Target, a GNAT family acetyltransferase from Methanobrevibacter (possibly a single domain of it): METILTNEKDERFIELSNELNNEYYSNIGEDSLKYLDYNTLEDPHVVLLVLNWGNPIACASYRIFDEQSVEIRRVYVKKRYRNKKIAYKLVKALEKLAMENNFKYSIIETGSENMAAINLYKKLGYEKIDNFGFFKDDDACICMRKEFKTLIF

Starting design, a minibinder of 68 residues: SREEEKEGVRKAKELLKELAKAKTEEEKQAIKKAIKEVLYEYNGIYLKGNPTYEQLKEFIDKLEKEVN

The site comprised a helical surface of the target, including K92, K96, M99 and E100, and the target's C-terminal strand and tail, K149 to F153. Binder Y46 and K48 paired with that terminal stretch through backbone hydrogen bonds, while Y40 and E41, in the binder's second helix, met the helical surface. Binder L47, P51, Q55 and F59 gathered around the hydrophobic target residues L151 and F153. All structures and binding outcomes here were predicted in silico, and none was measured.

Mutant 1: K48V+Q55W in the binder — predicted to weaken binding to the target greatly. Binder K48 had lain against target T150 and I152 and hydrogen-bonded to N102 and the M99 backbone, while Q55, in the third helix, had rested on target F153. The mutant could not be placed reliably. Valine lacks the reach and polar tip of lysine, but the bulky tryptophan may also have contributed.

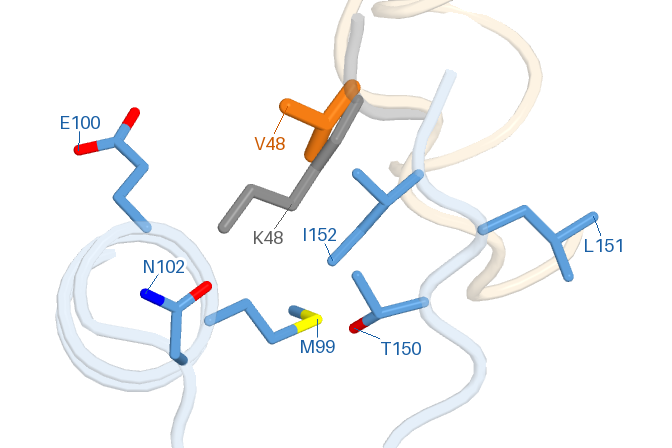
K48V beside target M99, E100, N102 and T150 to I152, with the old side chain gray, the new one orange and target residues blue. The close-ups each come from a single predicted structure, whose polar contacts are dashed; a bond that most other predictions lack is treated as absent in the text.

With K48P made in the starting design, predicted recognition of the target deteriorated sharply. The backbone of binder K48 had paired with target L151 and F153, and no dependable arrangement emerged with proline there. Proline has no amide hydrogen to donate and fits poorly in a strand, so it probably disrupted the pairing as well as removing the lysine contacts.

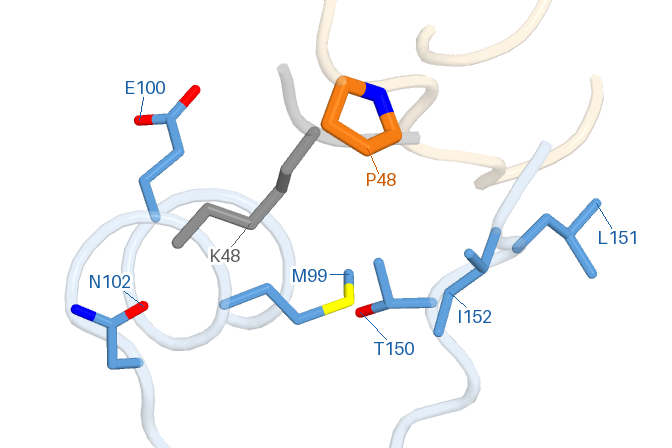
K48P with target M99, E100, N102 and T150 to I152.

When the binder acquired E41G+Q55D, the modelled complex was about as stable as before. Binder E41 had made a backbone hydrogen bond to target K92, which G41 only grazed, and D55 rested on target F153 as glutamine had. Neither original side chain seemed essential in this setting, although opposing effects could have cancelled. The starting sequence remained the working design.

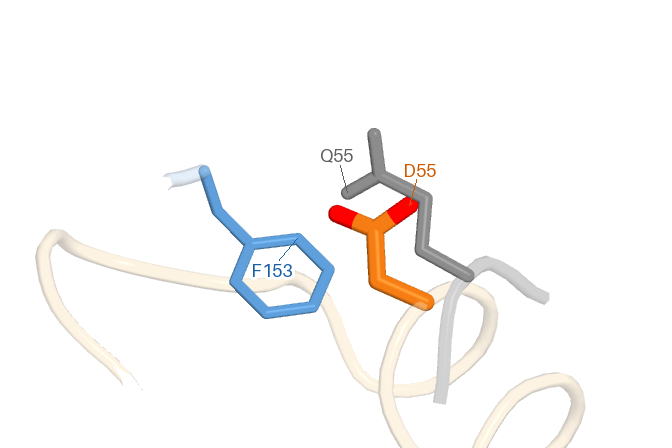
Q55D next to target F153.

Mutant 4: K33Q in the binder — predicted to leave binding essentially as it was. Neither lysine nor glutamine at this second-helix position held a lasting contact with the target. The hydrogen bond from binder K48 to the target M99 backbone disappeared at no evident cost. The substitution was not kept.

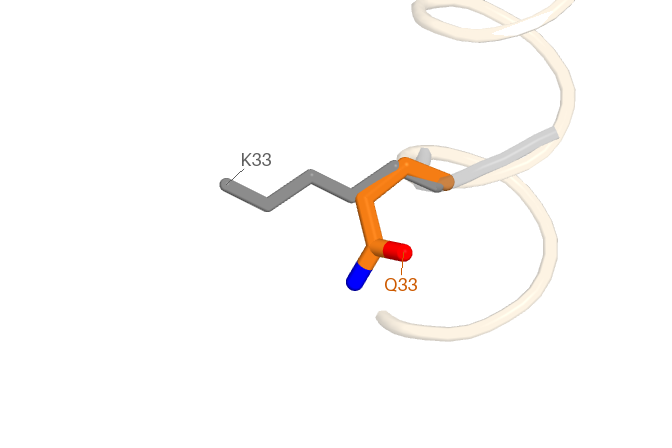
K33Q, with no target residue near enough to be drawn.

Once Y46L+K48R was made, predicted recognition of the target improved greatly. Binder L46 kept the tyrosine's contacts with target K96, M99 and T150 but no longer touched E100. R48 now lay against target E100 and hydrogen-bonded to its backbone in place of that of M99, while retaining the bond to N102. The strand pairing survived at both positions. The smaller leucine may have made room for arginine's broad, hydrogen-bonding guanidinium group, but neither substitution was tested alone. This mutant became the working design.

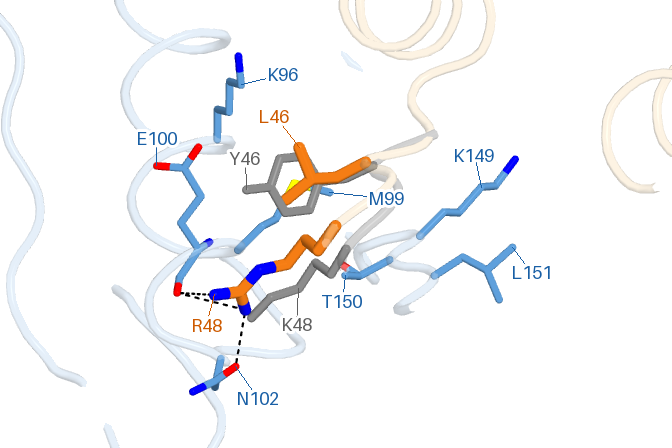
Y46L+K48R among target K96, M99, E100, N102 and K149 to L151.

After the working design acquired L46F+P51H, the complex was predicted to be far less stable. Binder L46 had sat against target K96, M99 and T150, and the loop residue P51 against target F153. No trustworthy placement was found for the mutant. An aromatic ring might have fitted less well beside R48, or the loop might have needed proline's rigidity, and the two possibilities could not be separated.

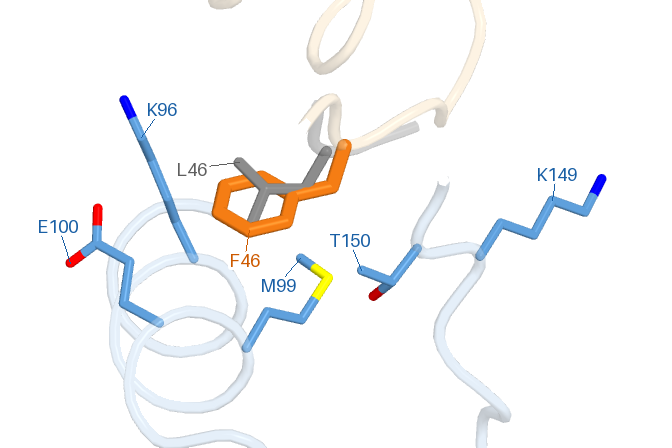
L46F with target K96, M99, E100, K149 and T150.

Mutant 7: E41K+L46I in the binder — expected to weaken binding severely. The modelled complex was too uncertain to show what became of the contacts at either position. Lysine at binder position 41 would have brought positive charge near target K92 and K96, and isoleucine, which branches closer to the backbone than leucine, would have presented a different shape to target M99 and T150. Either could have been responsible.

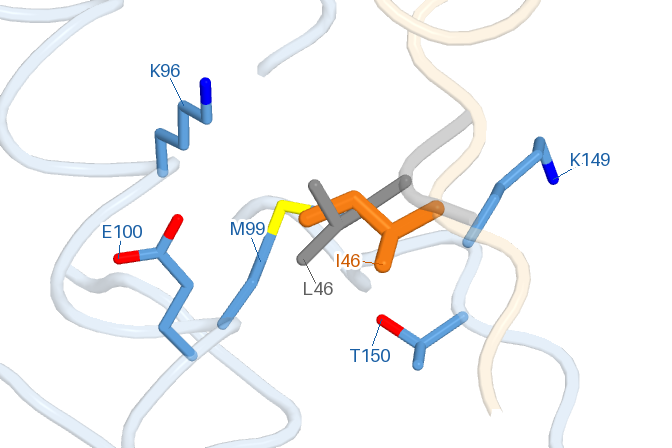
L46I with target K96, M99, E100, K149 and T150.

With L46D made on its own, computed recognition of the target fell steeply. Leucine had supplied a nonpolar surface to target M99, T150 and K96, whereas the aspartate mutant had no well-defined binding mode. Burying a short, charged side chain against methionine, close to the acidic target E100, was probably unfavorable.

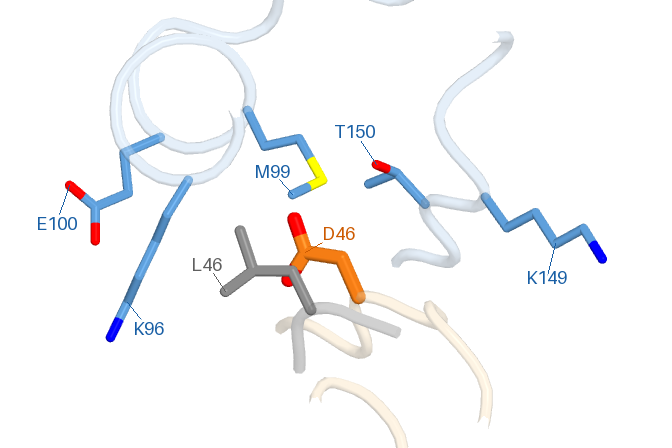
L46D with target K96, M99, E100, K149 and T150.

When the binder took on Y40N, the predicted complex was much less stable. In the working design, Y40 had spread across target K92, K96 and M99 and hydrogen-bonded to the backbones of both lysines. N40 touched only K96, and binder L46 lost its own contact with that residue. The small polar amide apparently gave up the ring's interactions without bringing anything in return.

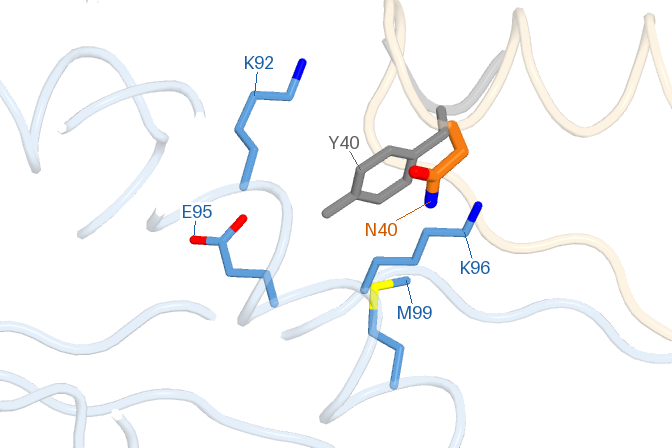
Y40N facing target K92, E95, K96 and M99.

Mutant 10: L46R in the binder — predicted to weaken binding by a large margin. Where leucine had nestled between the target's helix and strand, arginine yielded no credible docked structure. Since both a negative and a positive side chain had now fared badly as single substitutions, the patch around target M99 and T150 seemed to call for a nonpolar partner.

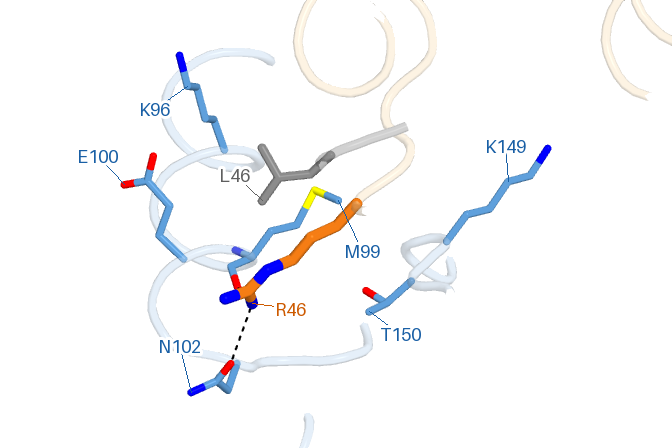
L46R with target K96, M99, E100, N102, K149 and T150.

Once Y40I+F59L was made, predicted recognition of the target improved. Binder I40 contacted only target K96, L46 again lost its contact with that lysine, and L59, in the third helix, lay against target L151 as phenylalanine had. Elsewhere, E4 in the binder's first helix gained a hydrogen bond to target Y88 and a salt bridge with K92, and binder I45 reached target L151.

The local losses resembled those of Y40N, so the tyrosine's contacts were not indispensable. Isoleucine may have suited the aliphatic stem of K96 better than asparagine, or the smaller pair may have let the binder settle into its new contacts. Neither substitution could be credited separately, and both were carried into the working design.

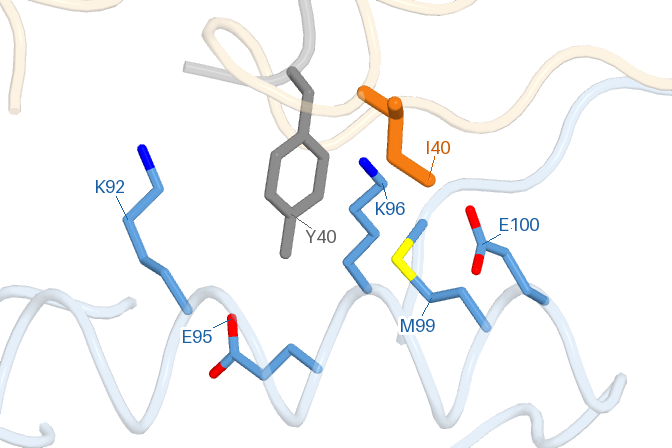
Y40I facing target K92, E95, K96, M99 and E100.

After the binder acquired E4D+Q55P, the complex was computed to be far less stable. Binder E4 had engaged target Y88 and K92, and Q55 had rested on target F153, but the mutant's position on the target was unresolved. Aspartate, shorter by a methylene, might have fallen short of those partners, while proline could have distorted the third helix.

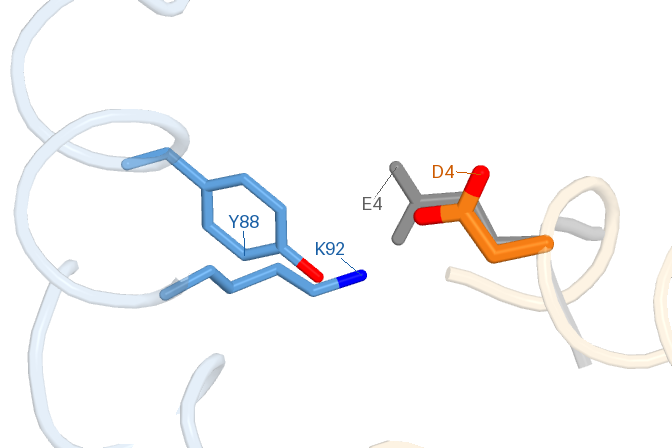
E4D near target Y88 and K92, with the mutant laid onto the earlier design's pose.

Mutant 13: E37N+I45S in the binder — predicted to weaken binding drastically. In the working design, E37 of the second helix had formed a salt bridge with target K96, and the loop residue I45 had leaned on target K149 and L151. No new contacts could be read with confidence. The pair removed a complementary charge and a hydrophobic surface together, so the share of each remained unknown.

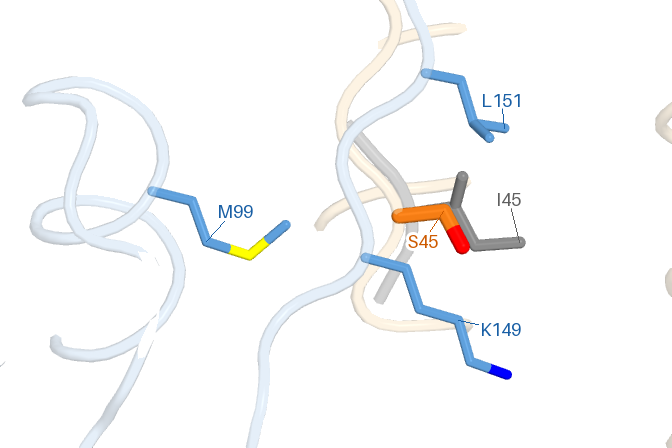
I45S beside target M99, K149 and L151.

With E4K+E37D made, modelled recognition of the target deteriorated greatly. Binder K4 lost the glutamate's hydrogen bond to target Y88 and its salt bridge with K92, which it merely brushed. D37 kept the negative charge but had no persistent contact with target K96 or any other target residue. This suggested that charge and reach both mattered opposite these lysines, although neither effect was isolated.

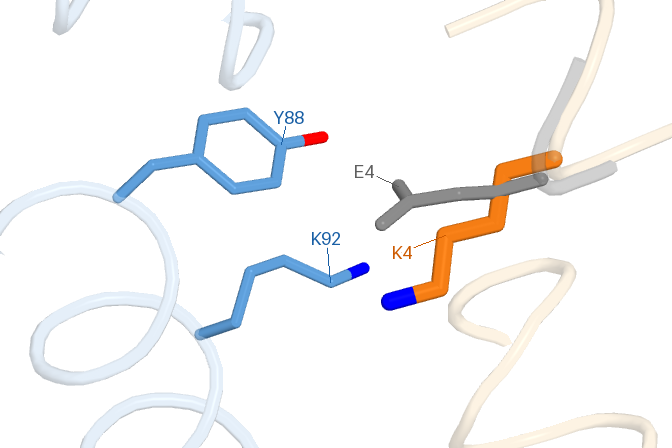
E4K near target Y88 and K92.

When the binder took on L46F+L47A, the predicted complex was much less stable. F46 preserved the strand pairing and added a contact with target E100, while binder R48 lost the hydrogen bonds it had been making to the backbones of target M99 and E100. A47 still touched target F153 but no longer reached L151. The ring may have crowded the arginine, and alanine may have left L151 poorly covered. Backbone pairing alone was evidently not enough.

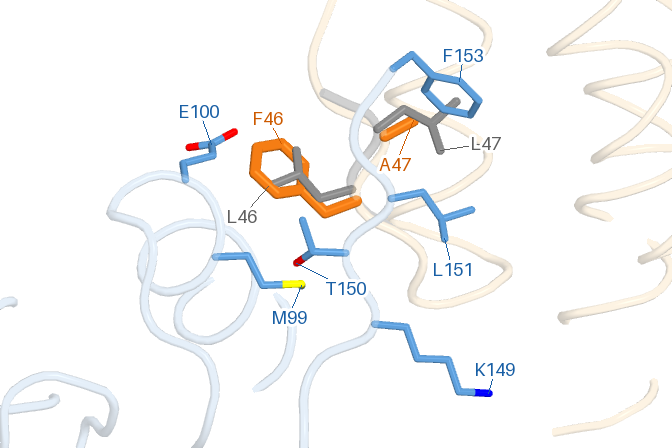
L46F+L47A among target M99, E100, K149, T150, L151 and F153.

Mutant 16: E41D in the binder — predicted to strengthen binding to the target. D41 retained the backbone hydrogen bond to target K92 and added a salt bridge with K96. The charge was unchanged, so the gain probably came from the shorter side chain holding its carboxylate where the lysine could meet it. The substitution joined the working design.

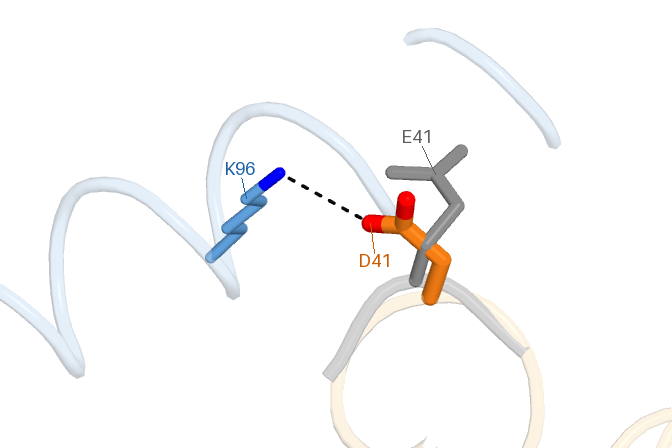
E41D next to target K96.

Once D41K was made, predicted recognition of the target deteriorated. The backbone hydrogen bond to target K92 persisted, but the salt bridge with K96 was gone, and a positive side chain now stood near that lysine. This single substitution supported the inference that a well-placed negative charge helped at binder position 41. D41 was retained.

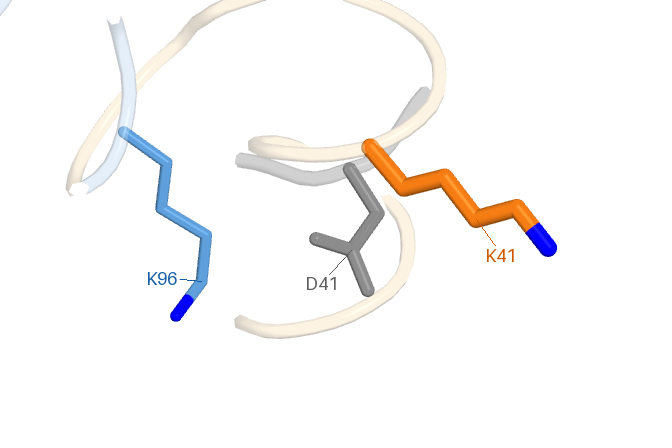
D41K next to target K96.

After the binder acquired L47R, the complex was expected to be far less stable. Binder L47 had packed against target L151 and F153, and the arginine mutant could not be positioned with any certainty. A charged guanidinium group was probably a poor match for these hydrophobic side chains, particularly in the middle of the paired strand.

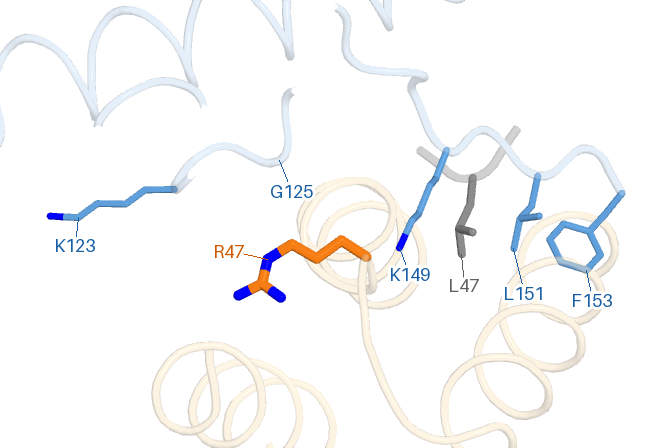
L47R near target K123, G125, K149, L151 and F153, with the mutant laid onto the earlier design's pose.

The best design overall was mutant 16, which carried Y40I+E41D+Y46L+K48R+F59L. Its interface was modelled with confidence, and its predicted binding was far better than that of the starting design.

Final sequence: SREEEKEGVRKAKELLKELAKAKTEEEKQAIKKAIKEVLIDYNGILLRGNPTYEQLKELIDKLEKEVN

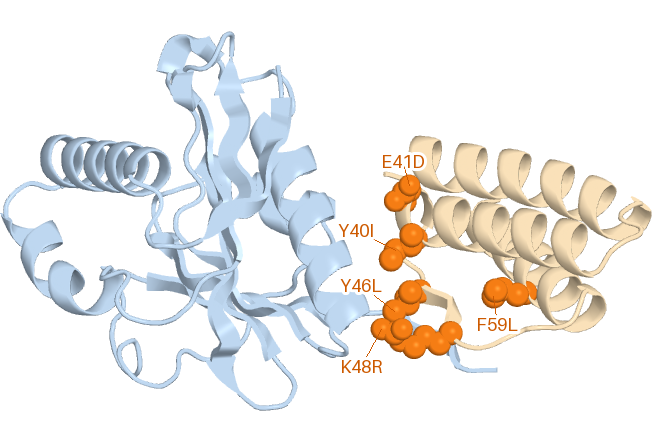
The whole final complex, with the target pale blue, the binder pale orange and the side chains that differ from the start as orange spheres.

Taken together, the predictions favored a binder whose residues 46 to 48 paired, backbone to backbone, with target K149, L151 and F153. The best combination there was leucine at 46 against target M99 and T150, leucine at 47 against L151 and F153, and arginine at 48 bonding to N102 and the backbones of M99 and E100. Binder I45, P51 and L59 extended the nonpolar cover over the target's tail, helped by Q55. Along the target's helix, the predictions favored acidic side chains of suitable length: glutamate at binder position 4 for Y88 and K92, and glutamate at 37 and aspartate at 41 for K96, with a hydrophobic residue at 40 against that same lysine.

Single substitutions argued against proline at binder position 48, charge at 46, arginine at 47, asparagine at 40 and lysine at 41. With less certainty, because they were tested only in pairs, the predictions also disfavored phenylalanine or isoleucine at 46, smaller side chains at 45, 47 and 48, histidine at 51, proline or tryptophan at 55, and replacing the glutamates at 4 and 37.